A glutamate set among leucines on a helix marks the site examined here, on the SH2 domain of mouse signal-transducing adaptor protein 2. The binder was a nanobody, and both chains are numbered sequentially, without an antibody numbering scheme.

Target: WCFLQVSRLEAQLLLERYPECGNLLLRPGGDGKDSVSVTTRQILNGSPVVKHYKVKRAGSKYVIDVEDPFSCPSLEAVVNYFVTHTKRALVPFLLDE

Starting nanobody: QVQLVESGGGLAQAGGSLRLSCAASGRTRIILQNAWFRQPPGKEREFVAAGGVLIDVTYYADSVKGRFTISRDNAKNTVYLQMNSLKPEDTAVYYCAASQSSLSIPEESFKYWGQGTQVTVSS

Folding the sequences together gives this model.
């Protein structure tokens, strides 16, 4: 599944190099906690747009740090949030296929 | 599944050079970091060098800095260890290793290993 042990820059490079594998991945956050980051890449009006979102750990839950924070019970639910809220414009990145 | 095969080991004189090769096959796209480890006679296996696949960041054990160089030929799915200024204490079985993680150096983080190649450096 799309949780990879890579840095922020490596996440961007993977999405650029393998666009056929998907455009949404999870990775460790850089704050030294149990945080997670989401990296996405889309081509909008002919230009690549890469975004990074922080997902904070709150007890047994994961909170997506966006304008209207969304609480998820699992990392799979975090992925589903991004897929559904972008009307499937975001597709989980699967390198091992 | 990834297979790794080392070659290029053998006998060298002190001050000499060798180049080890590690050919990868299978699902090599999942490899995000390569490393070399070595096991000297009667000692535990120890870290030698590591290099990232996506970003050209390298790490070396202090005992080999300035003498050994890790490199990669992506077209051949092959990783190299250029060993210069060899010393008798470089005598060991050298192992090629690969990981799906670029964030971790400990031996335990490497899931794929070759069978090893012997390097012997005589004085």
């Amino acid at each position: 599944w799309c949780f990879l042990q890579v840095s922020r820059l490596e996440a961007q490079l993977l999405l650029e190099r393998y666009p056929e594998c998907g455009n949404l991945l999870l990775r460790p956050g850089g704050d030294g906690k149990d945080s997670v980051s989401v990296t996405t890449r889309q081509i909008l009006n002919g230009s690549p747009v890469v975004k990074h979102y922080k997902v904070k750990r709150a007890g047994s839950k994961y909170v997506i740090d966006v304008e209207d924070p969304f609480s998820c019970p699992s990392l799979e639910a975090v992925v589903n949030y991004f897929v559904t809220h972008t009307k499937r414009a975001l597709v989980p990145f699967l390198l091992d296929e | 599944q990834v297979q790794l095969v080392e070659s290029g080991g053998g006998l060298a004189q002190a001050g000499g050079s060798l180049r080890l090769s590690c050919a990868a096959s299978g699902r090599t796209r999942i490899i995000l970091q390569n490393a070399w480890f070595r096991q000297p006679p009667g000692k535990e296996r120890e870290f030698v060098a590591a290099g990232g696949v996506l970003i050209d960041v390298t790490y070396y054990a202090d005992s080999v800095k300035g003498r050994f160089t890790i490199s990669r030929d992506n077209a051949k799915n092959t990783v190299y260890l250029q060993m210069n200024s060899l010393k008798p204490e470089d005598t060991a079985v050298y192992y090629c290793a690969a990981s799906q993680s670029s964030l971790s150096i400990p031996e335990e983080s490497f899931k794929y290993w070759g069978q090893g190649t012997q390097v012997t450096v005589s004085s």

All structures and outcomes were computed by prediction, and none was measured in an assay. The nanobody's CDR2 loop initially lay against the helix bearing the target's Glu10, CDR3 beside the target's Gln5, and CDR1 near its Asp96. Each variant was compared with the parent sequence, the best design up to that point. Mutated residues below are the nanobody's, and their contact partners are the target's.

## Variant 1

In CDR3, serine 102 was mutated to tyrosine and leucine 103 to isoleucine. Ser102 had hydrogen-bonded to Glu10 and, backbone to backbone, to Gln5; Leu103 had packed against Gln5, Val6, Ser7 and Pro28. The verdict was a severely impaired predicted binder, without a reliable pose. Tyrosine's bulk or isoleucine's branching may have disturbed the fit.

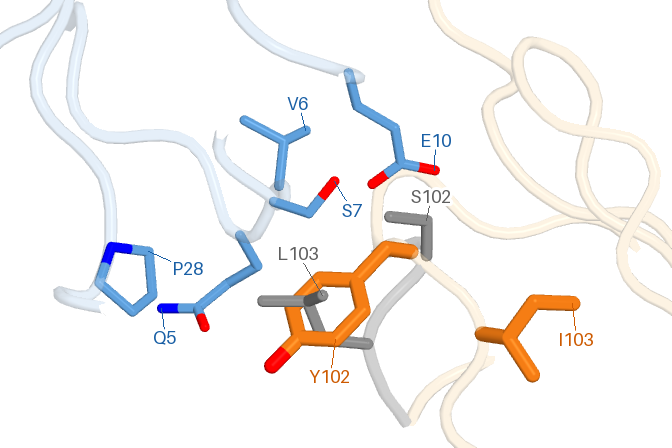
Serine 102 to tyrosine and leucine 103 to isoleucine near target Gln5, Glu10 and Pro28, with old side chains gray, new ones orange and target residues blue. The close-ups each come from a single predicted structure, whose polar contacts are dashed; the text follows the consensus of the predictions, so the two can differ.

## Variant 2

Arginine 27 to asparagine in CDR1 accompanied serine 101 to tryptophan in CDR3. Arg27 had formed a salt bridge with Asp96, and Ser101 had touched Gln5. This was a far weaker predicted hit than the parent, and could not be placed confidently. Lost charge or crowding by tryptophan could explain it.

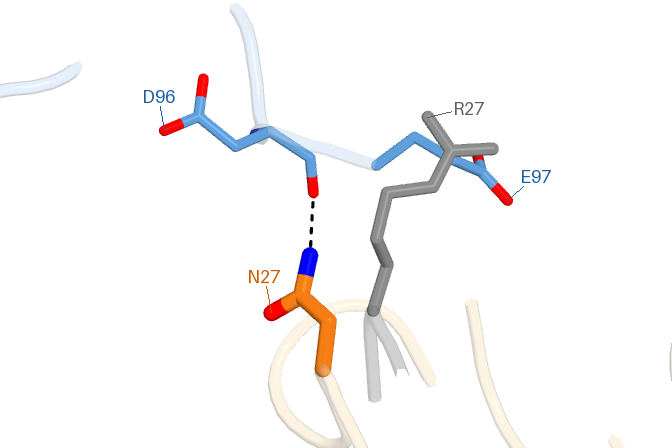
Arginine 27 to asparagine, with target Asp96 and Glu97.

## Variant 3

Arginine 27, the partner of Asp96, became lysine, and serine 102, bonded to Gln5 and Glu10, became arginine. The pair greatly hurt predicted binding, leaving no dependable pose. Since lysine preserved the charge, the oversized Arg102 was the likelier, though unproven, cause.

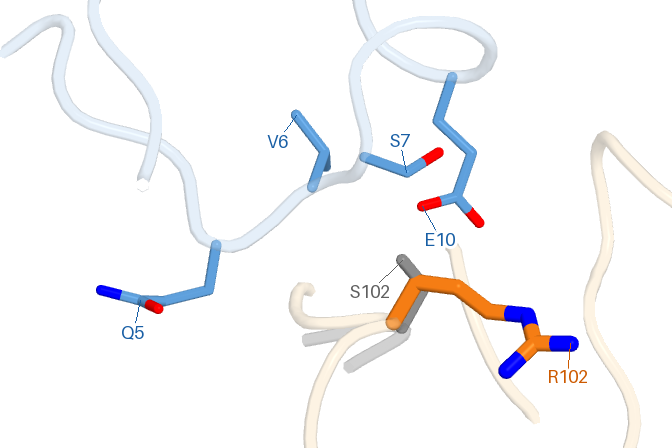
Serine 102 to arginine, with target Gln5 and Glu10.

## Variant 4

Serine 101, which rested against Gln5, was mutated to asparagine. The prediction was an improved binder, and it became the parent sequence. Asn101 still packed against Gln5. A slightly larger polar group may suit the neighboring glutamine, but no new contact explained the gain.

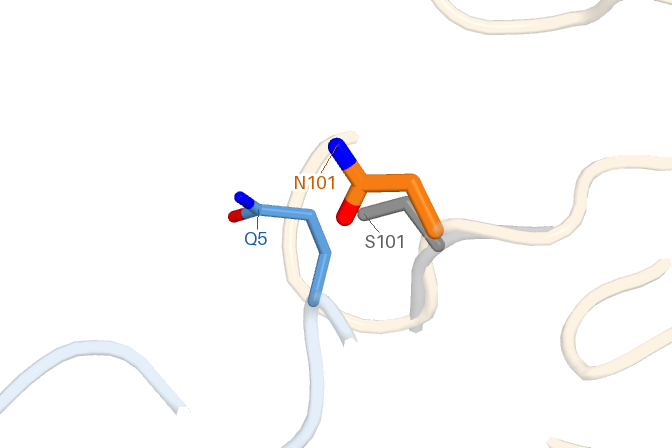
Serine 101 to asparagine, with target Gln5.

## Variant 5

In CDR1, arginine 29 became serine and leucine 32 became proline. Arg29 had packed against Tyr18 and Leu95, bonding to the Leu95 backbone and forming a salt bridge with Glu20; Leu32 had grazed Val6 and Leu14. The result was a much weaker predicted hit, of uncertain placement. Serine may have been too small, or proline may have distorted the loop.

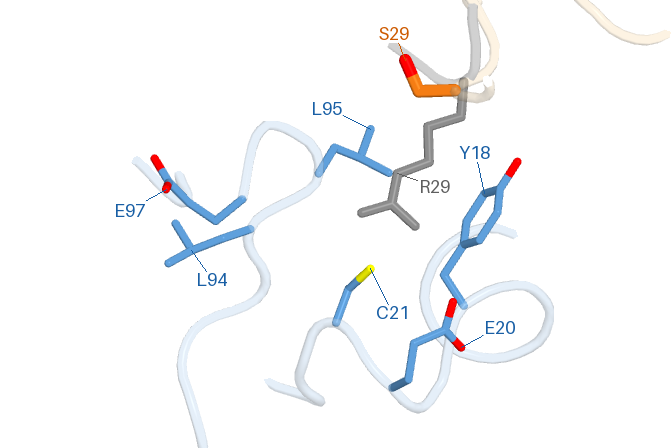
Arginine 29 to serine, overlaid on the earlier pose, with target Tyr18, Glu20 and Leu95.

## Variant 6

Isoleucine 30 to lysine in CDR1 was combined with leucine 54 to tryptophan in CDR2. Ile30 had contacted Leu95 and Asp96, while Leu54 lay on Glu10 and Leu14. Predicted binding suffered badly, and no credible complex emerged. Either a charge beside Leu95 or a large ring against the helix could have been responsible.

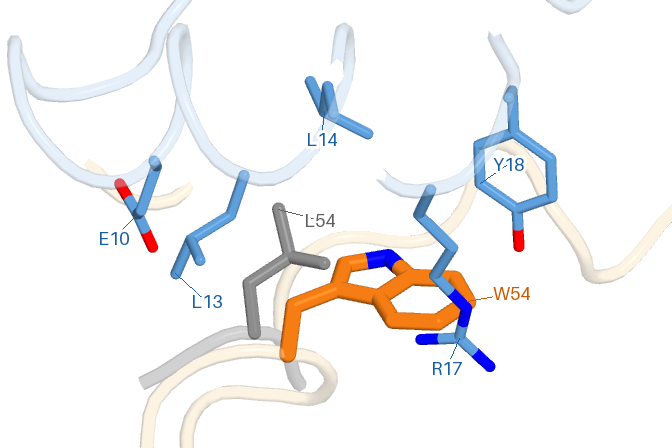
Leucine 54 to tryptophan, overlaid on the earlier pose, with target Glu10, Leu14 and Arg17.

## Variant 7

Arginine 29, which engaged Tyr18, Glu20 and Leu95, was mutated to methionine. The variant was predicted to be a roughly equivalent binder, and the parent was kept. Met29 packed against Asp96, while the nanobody's Ile30 left Asp96 for Tyr18 and Phe93 and its Gln100 reached Leu95. This repacking probably offset the lost salt bridge.

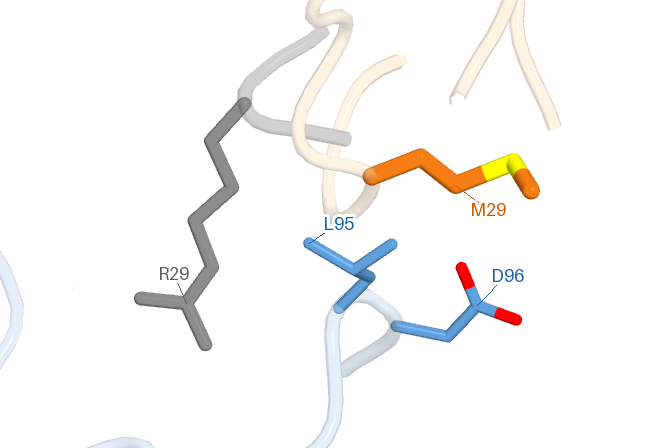
Arginine 29 to methionine, with the old binder overlaid on the new pose, near target Leu95 and Asp96.

## Variant 8

Arginine 27, by now only brushing Asp96 and Glu97, became glutamine, and asparagine 101, against Gln5, became leucine. The modelled hit was far weaker than the parent and lacked a trustworthy pose. Leucine may have suited the polar Gln5 poorly, although the lost positive charge could also have mattered.

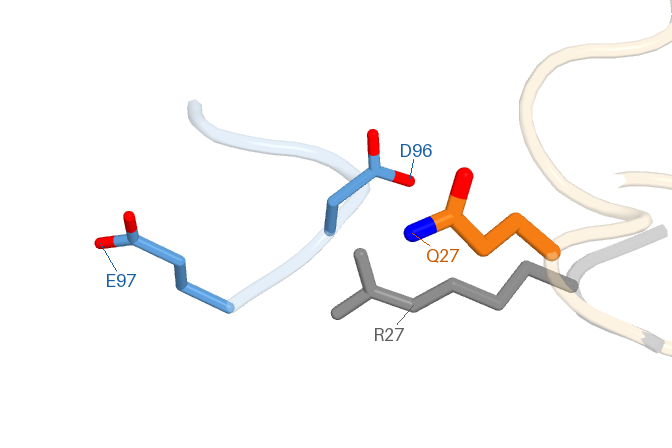
Arginine 27 to glutamine, with target Asp96 and Glu97.

## Variant 9

Serine 102 to proline was paired with leucine 103 to asparagine, altering the residues that bonded to Gln5 and Glu10 and covered Val6 and Pro28. Together they sharply reduced predicted binding, with no reliable pose. Proline cannot donate hydrogen bonds, and asparagine offers little nonpolar surface, so both were plausible causes.

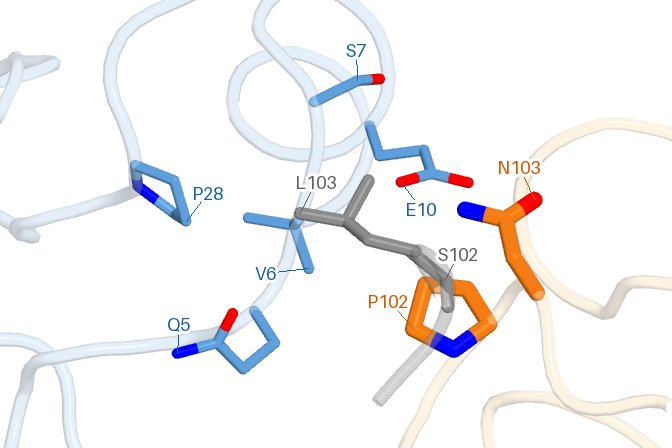
Serine 102 to proline and leucine 103 to asparagine, with target Gln5, Glu10 and Pro28.

## Variant 10

Isoleucine 30, against Leu95 and Asp96, became asparagine, and CDR3 glutamine 100, which skimmed Gln5, became histidine. The computed verdict was a heavily impaired binder whose position was unresolved. Lost hydrophobic packing at position 30 seemed the likelier reason, but neither mutation was isolated.

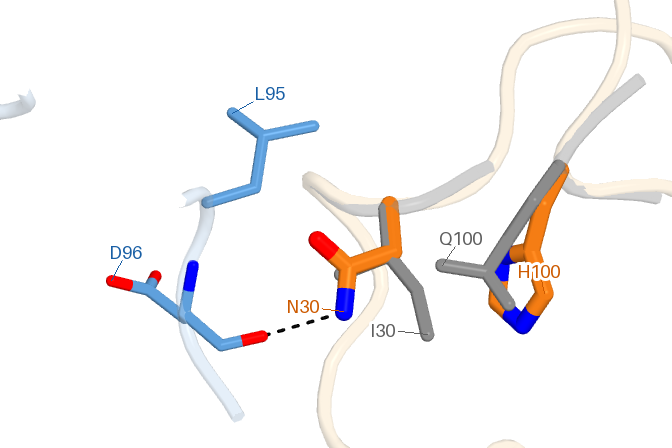
Isoleucine 30 to asparagine and glutamine 100 to histidine, with target Leu95 and Asp96.

## Variant 11

Isoleucine 30, beside Leu95 and Asp96, became leucine, and serine 102, bonded to Gln5 and Glu10, became phenylalanine. This gave a far weaker predicted hit with no convincing pose. Leucine was the milder change, so suspicion fell mainly on phenylalanine, which could not replace serine's hydroxyl.

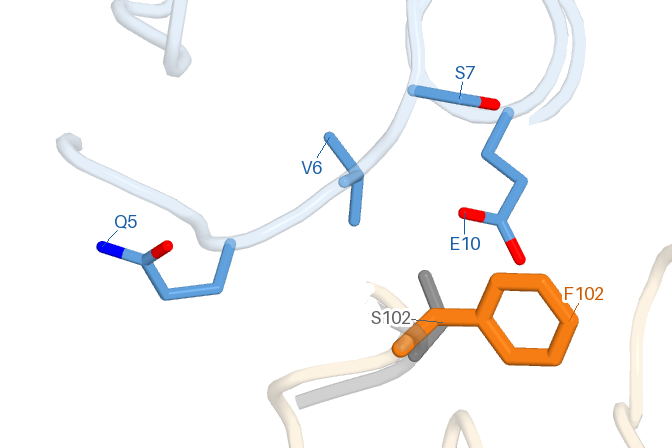
Serine 102 to phenylalanine, with target Gln5 and Glu10.

## Variant 12

Isoleucine 55 to tyrosine in CDR2 accompanied leucine 103 to aspartate. Ile55 had packed against Leu9 and Glu10, and Leu103 against Gln5 through Ser7 and Pro28. Predicted binding fell steeply, and placement was unreliable. Aspartate put a charge where nonpolar packing had been, though tyrosine's size may have contributed.

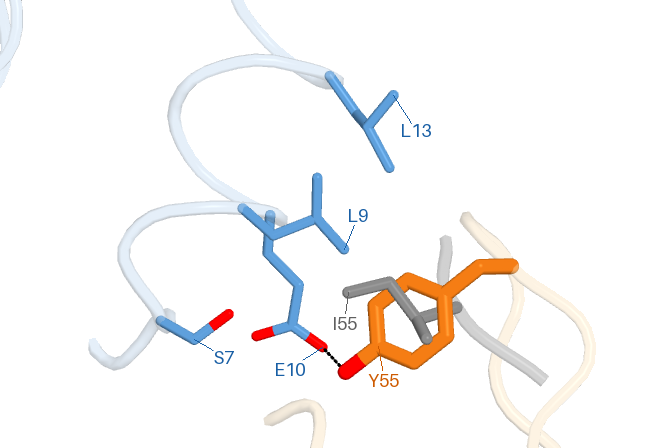
Isoleucine 55 to tyrosine, with target Leu9, Glu10 and Leu13.

## Variant 13

Leucine 103, which covered Gln5, Val6, Ser7 and Pro28, was mutated alone to lysine. The prediction was a severely impaired binder without a dependable pose. This patch probably required a well-fitting nonpolar side chain, consistent with the earlier paired mutations here.

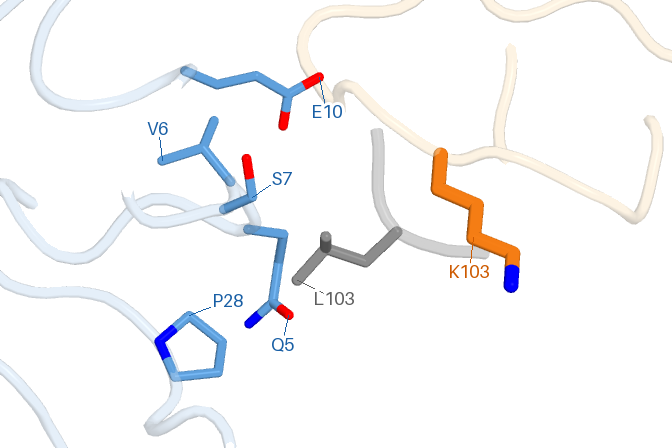
Leucine 103 to lysine, with target Gln5, Val6, Ser7 and Pro28.

## Variant 14

Isoleucine 30, packed against Leu95 and Asp96, was mutated to histidine. It made a much weaker predicted hit that could not be positioned with confidence. A flat, polar ring was presumably a poor substitute for a branched hydrocarbon beside Leu95.

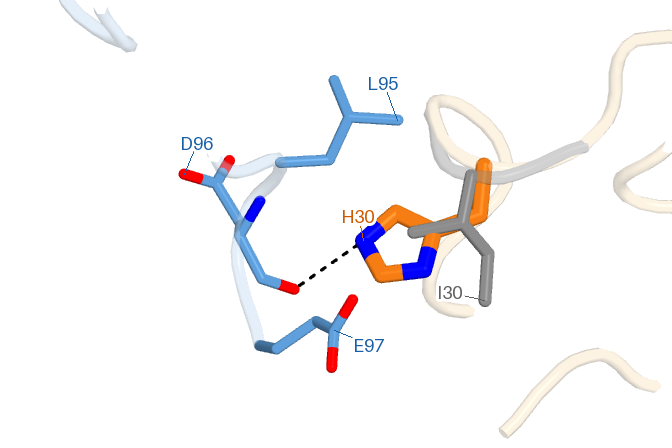
Isoleucine 30 to histidine, with target Leu95, Asp96 and Glu97.

## Variant 15

Leucine 54, lying on Glu10 and Leu14, was shortened to alanine. This hurt predicted binding, though less drastically. Ala54 retained both contacts, and its backbone hydrogen-bonded to Arg17, but the nanobody's Arg29 lost its bond to Leu95 and its Ile30 left Asp96. A methyl group probably covered the helix too thinly.

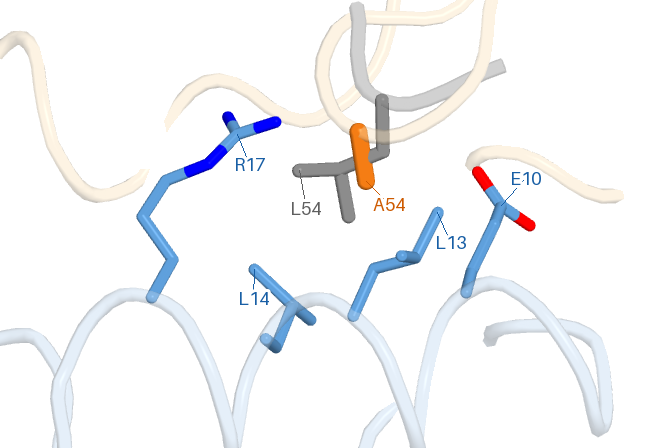
Leucine 54 to alanine, with target Glu10, Leu14 and Arg17.

## Variant 16

Arginine 29, the partner of Tyr18, Glu20 and Leu95, was mutated to phenylalanine. The predicted binder was about equivalent, so the parent stood. Phe29 packed against Asp96, the nanobody's Ile30 shifted from Asp96 to Tyr18, and its Gln100 touched Leu95 and hydrogen-bonded to Asp96. As with methionine, rearrangement apparently compensated for the arginine.

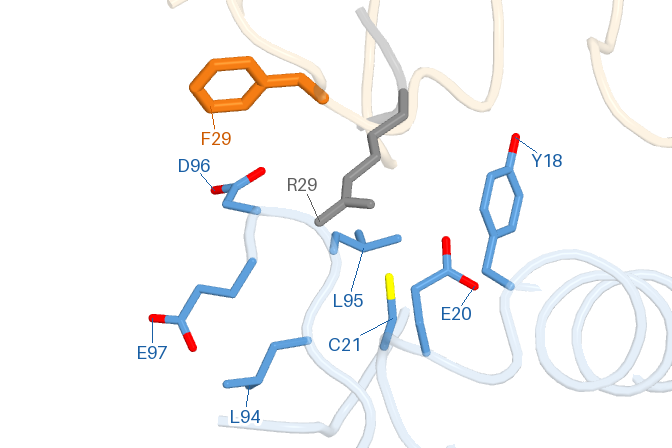
Arginine 29 to phenylalanine, with target Tyr18, Glu20, Leu95 and Asp96.

## Variant 17

Serine 102, hydrogen-bonded to Glu10 and the Gln5 backbone, was mutated alone to proline. The predicted hit was far weaker, with no credible pose. Proline removed both the hydroxyl and the backbone NH, probably dismantling these bonds, and could by itself account for variant 9.

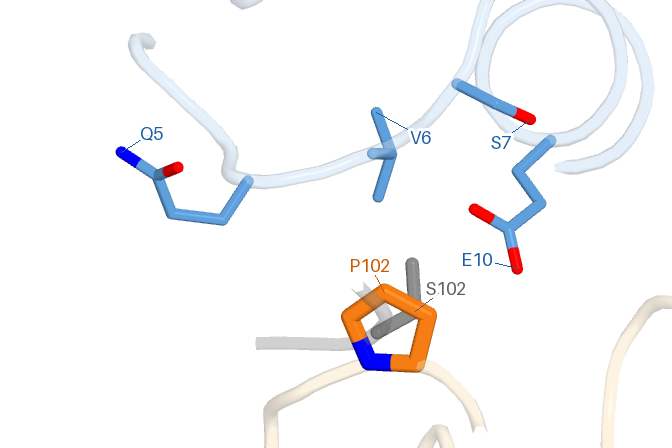
Serine 102 to proline, with target Gln5 and Glu10.

## Variant 18

Glycine 52 to lysine in CDR2 was combined with lysine 111 to glutamine in CDR3. Neither original residue had steadily contacted the target. The pair helped predicted binding and became the parent sequence. Lys52 lightly touched Glu10, while Gln111 made no steady contact. The nanobody's Ile30 gained Tyr18 and Phe93, its Gln100 gained Leu95, and its Arg29 lost Tyr18, Glu20 and the bond to Leu95. Attraction between Lys52 and Glu10 may have helped, but neither mutation could be credited separately.

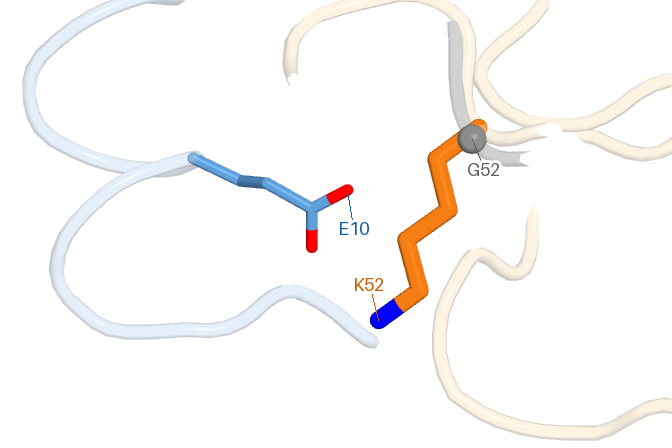
Glycine 52 to lysine, with target Glu10.

## Variant 19

Isoleucine 30, now against Tyr18, Phe93 and Leu95, became threonine, and serine 102, bonded to Gln5 and Glu10, became glutamate. The verdict was a greatly impaired predicted binder, lacking a reliable pose. Threonine offered less hydrophobic surface, and glutamate may have repelled Glu10.

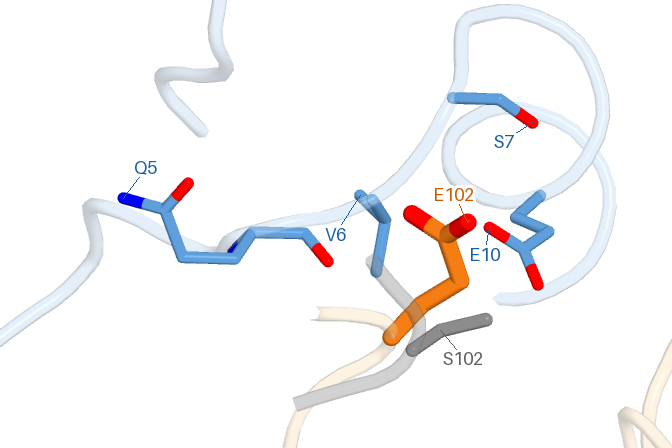
Serine 102 to glutamate, with target Gln5 and Glu10.

## The resulting design

Variant 18 was the best overall, carrying serine 101 to asparagine, glycine 52 to lysine and lysine 111 to glutamine. It was predicted to bind far better than the starting nanobody, with moderate confidence in its interface.

Final sequence: QVQLVESGGGLAQAGGSLRLSCAASGRTRIILQNAWFRQPPGKEREFVAAGKVLIDVTYYADSVKGRFTISRDNAKNTVYLQMNSLKPEDTAVYYCAASQNSLSIPEESFQYWGQGTQVTVSS

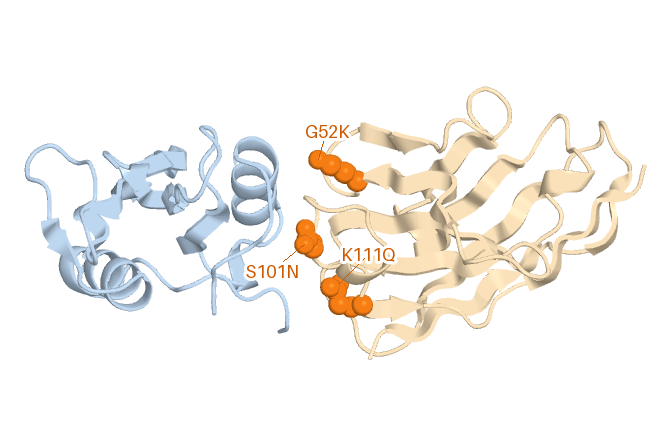
The final complex, with the target pale blue, the nanobody pale orange and side chains differing from the start as orange spheres.

The predictions favored a small hydrogen-bonding serine at binder position 102, facing the target's Gln5 and Glu10, with asparagine at 101. They favored aliphatic side chains on three target patches: Leu103 on Val6 and Pro28, Ile30 on Tyr18, Phe93 and Leu95, and Leu54 with Ile55 on the helix from Leu9 to Arg17. Position 29 accepted arginine, methionine or phenylalanine, and Lys52 near the target's Glu10 was favored together with Gln111. The clearest changes to avoid were proline at 102, lysine at 103, histidine at 30 and alanine at 54. Bulky or charged residues at 102 also fared badly, although only alongside other mutations.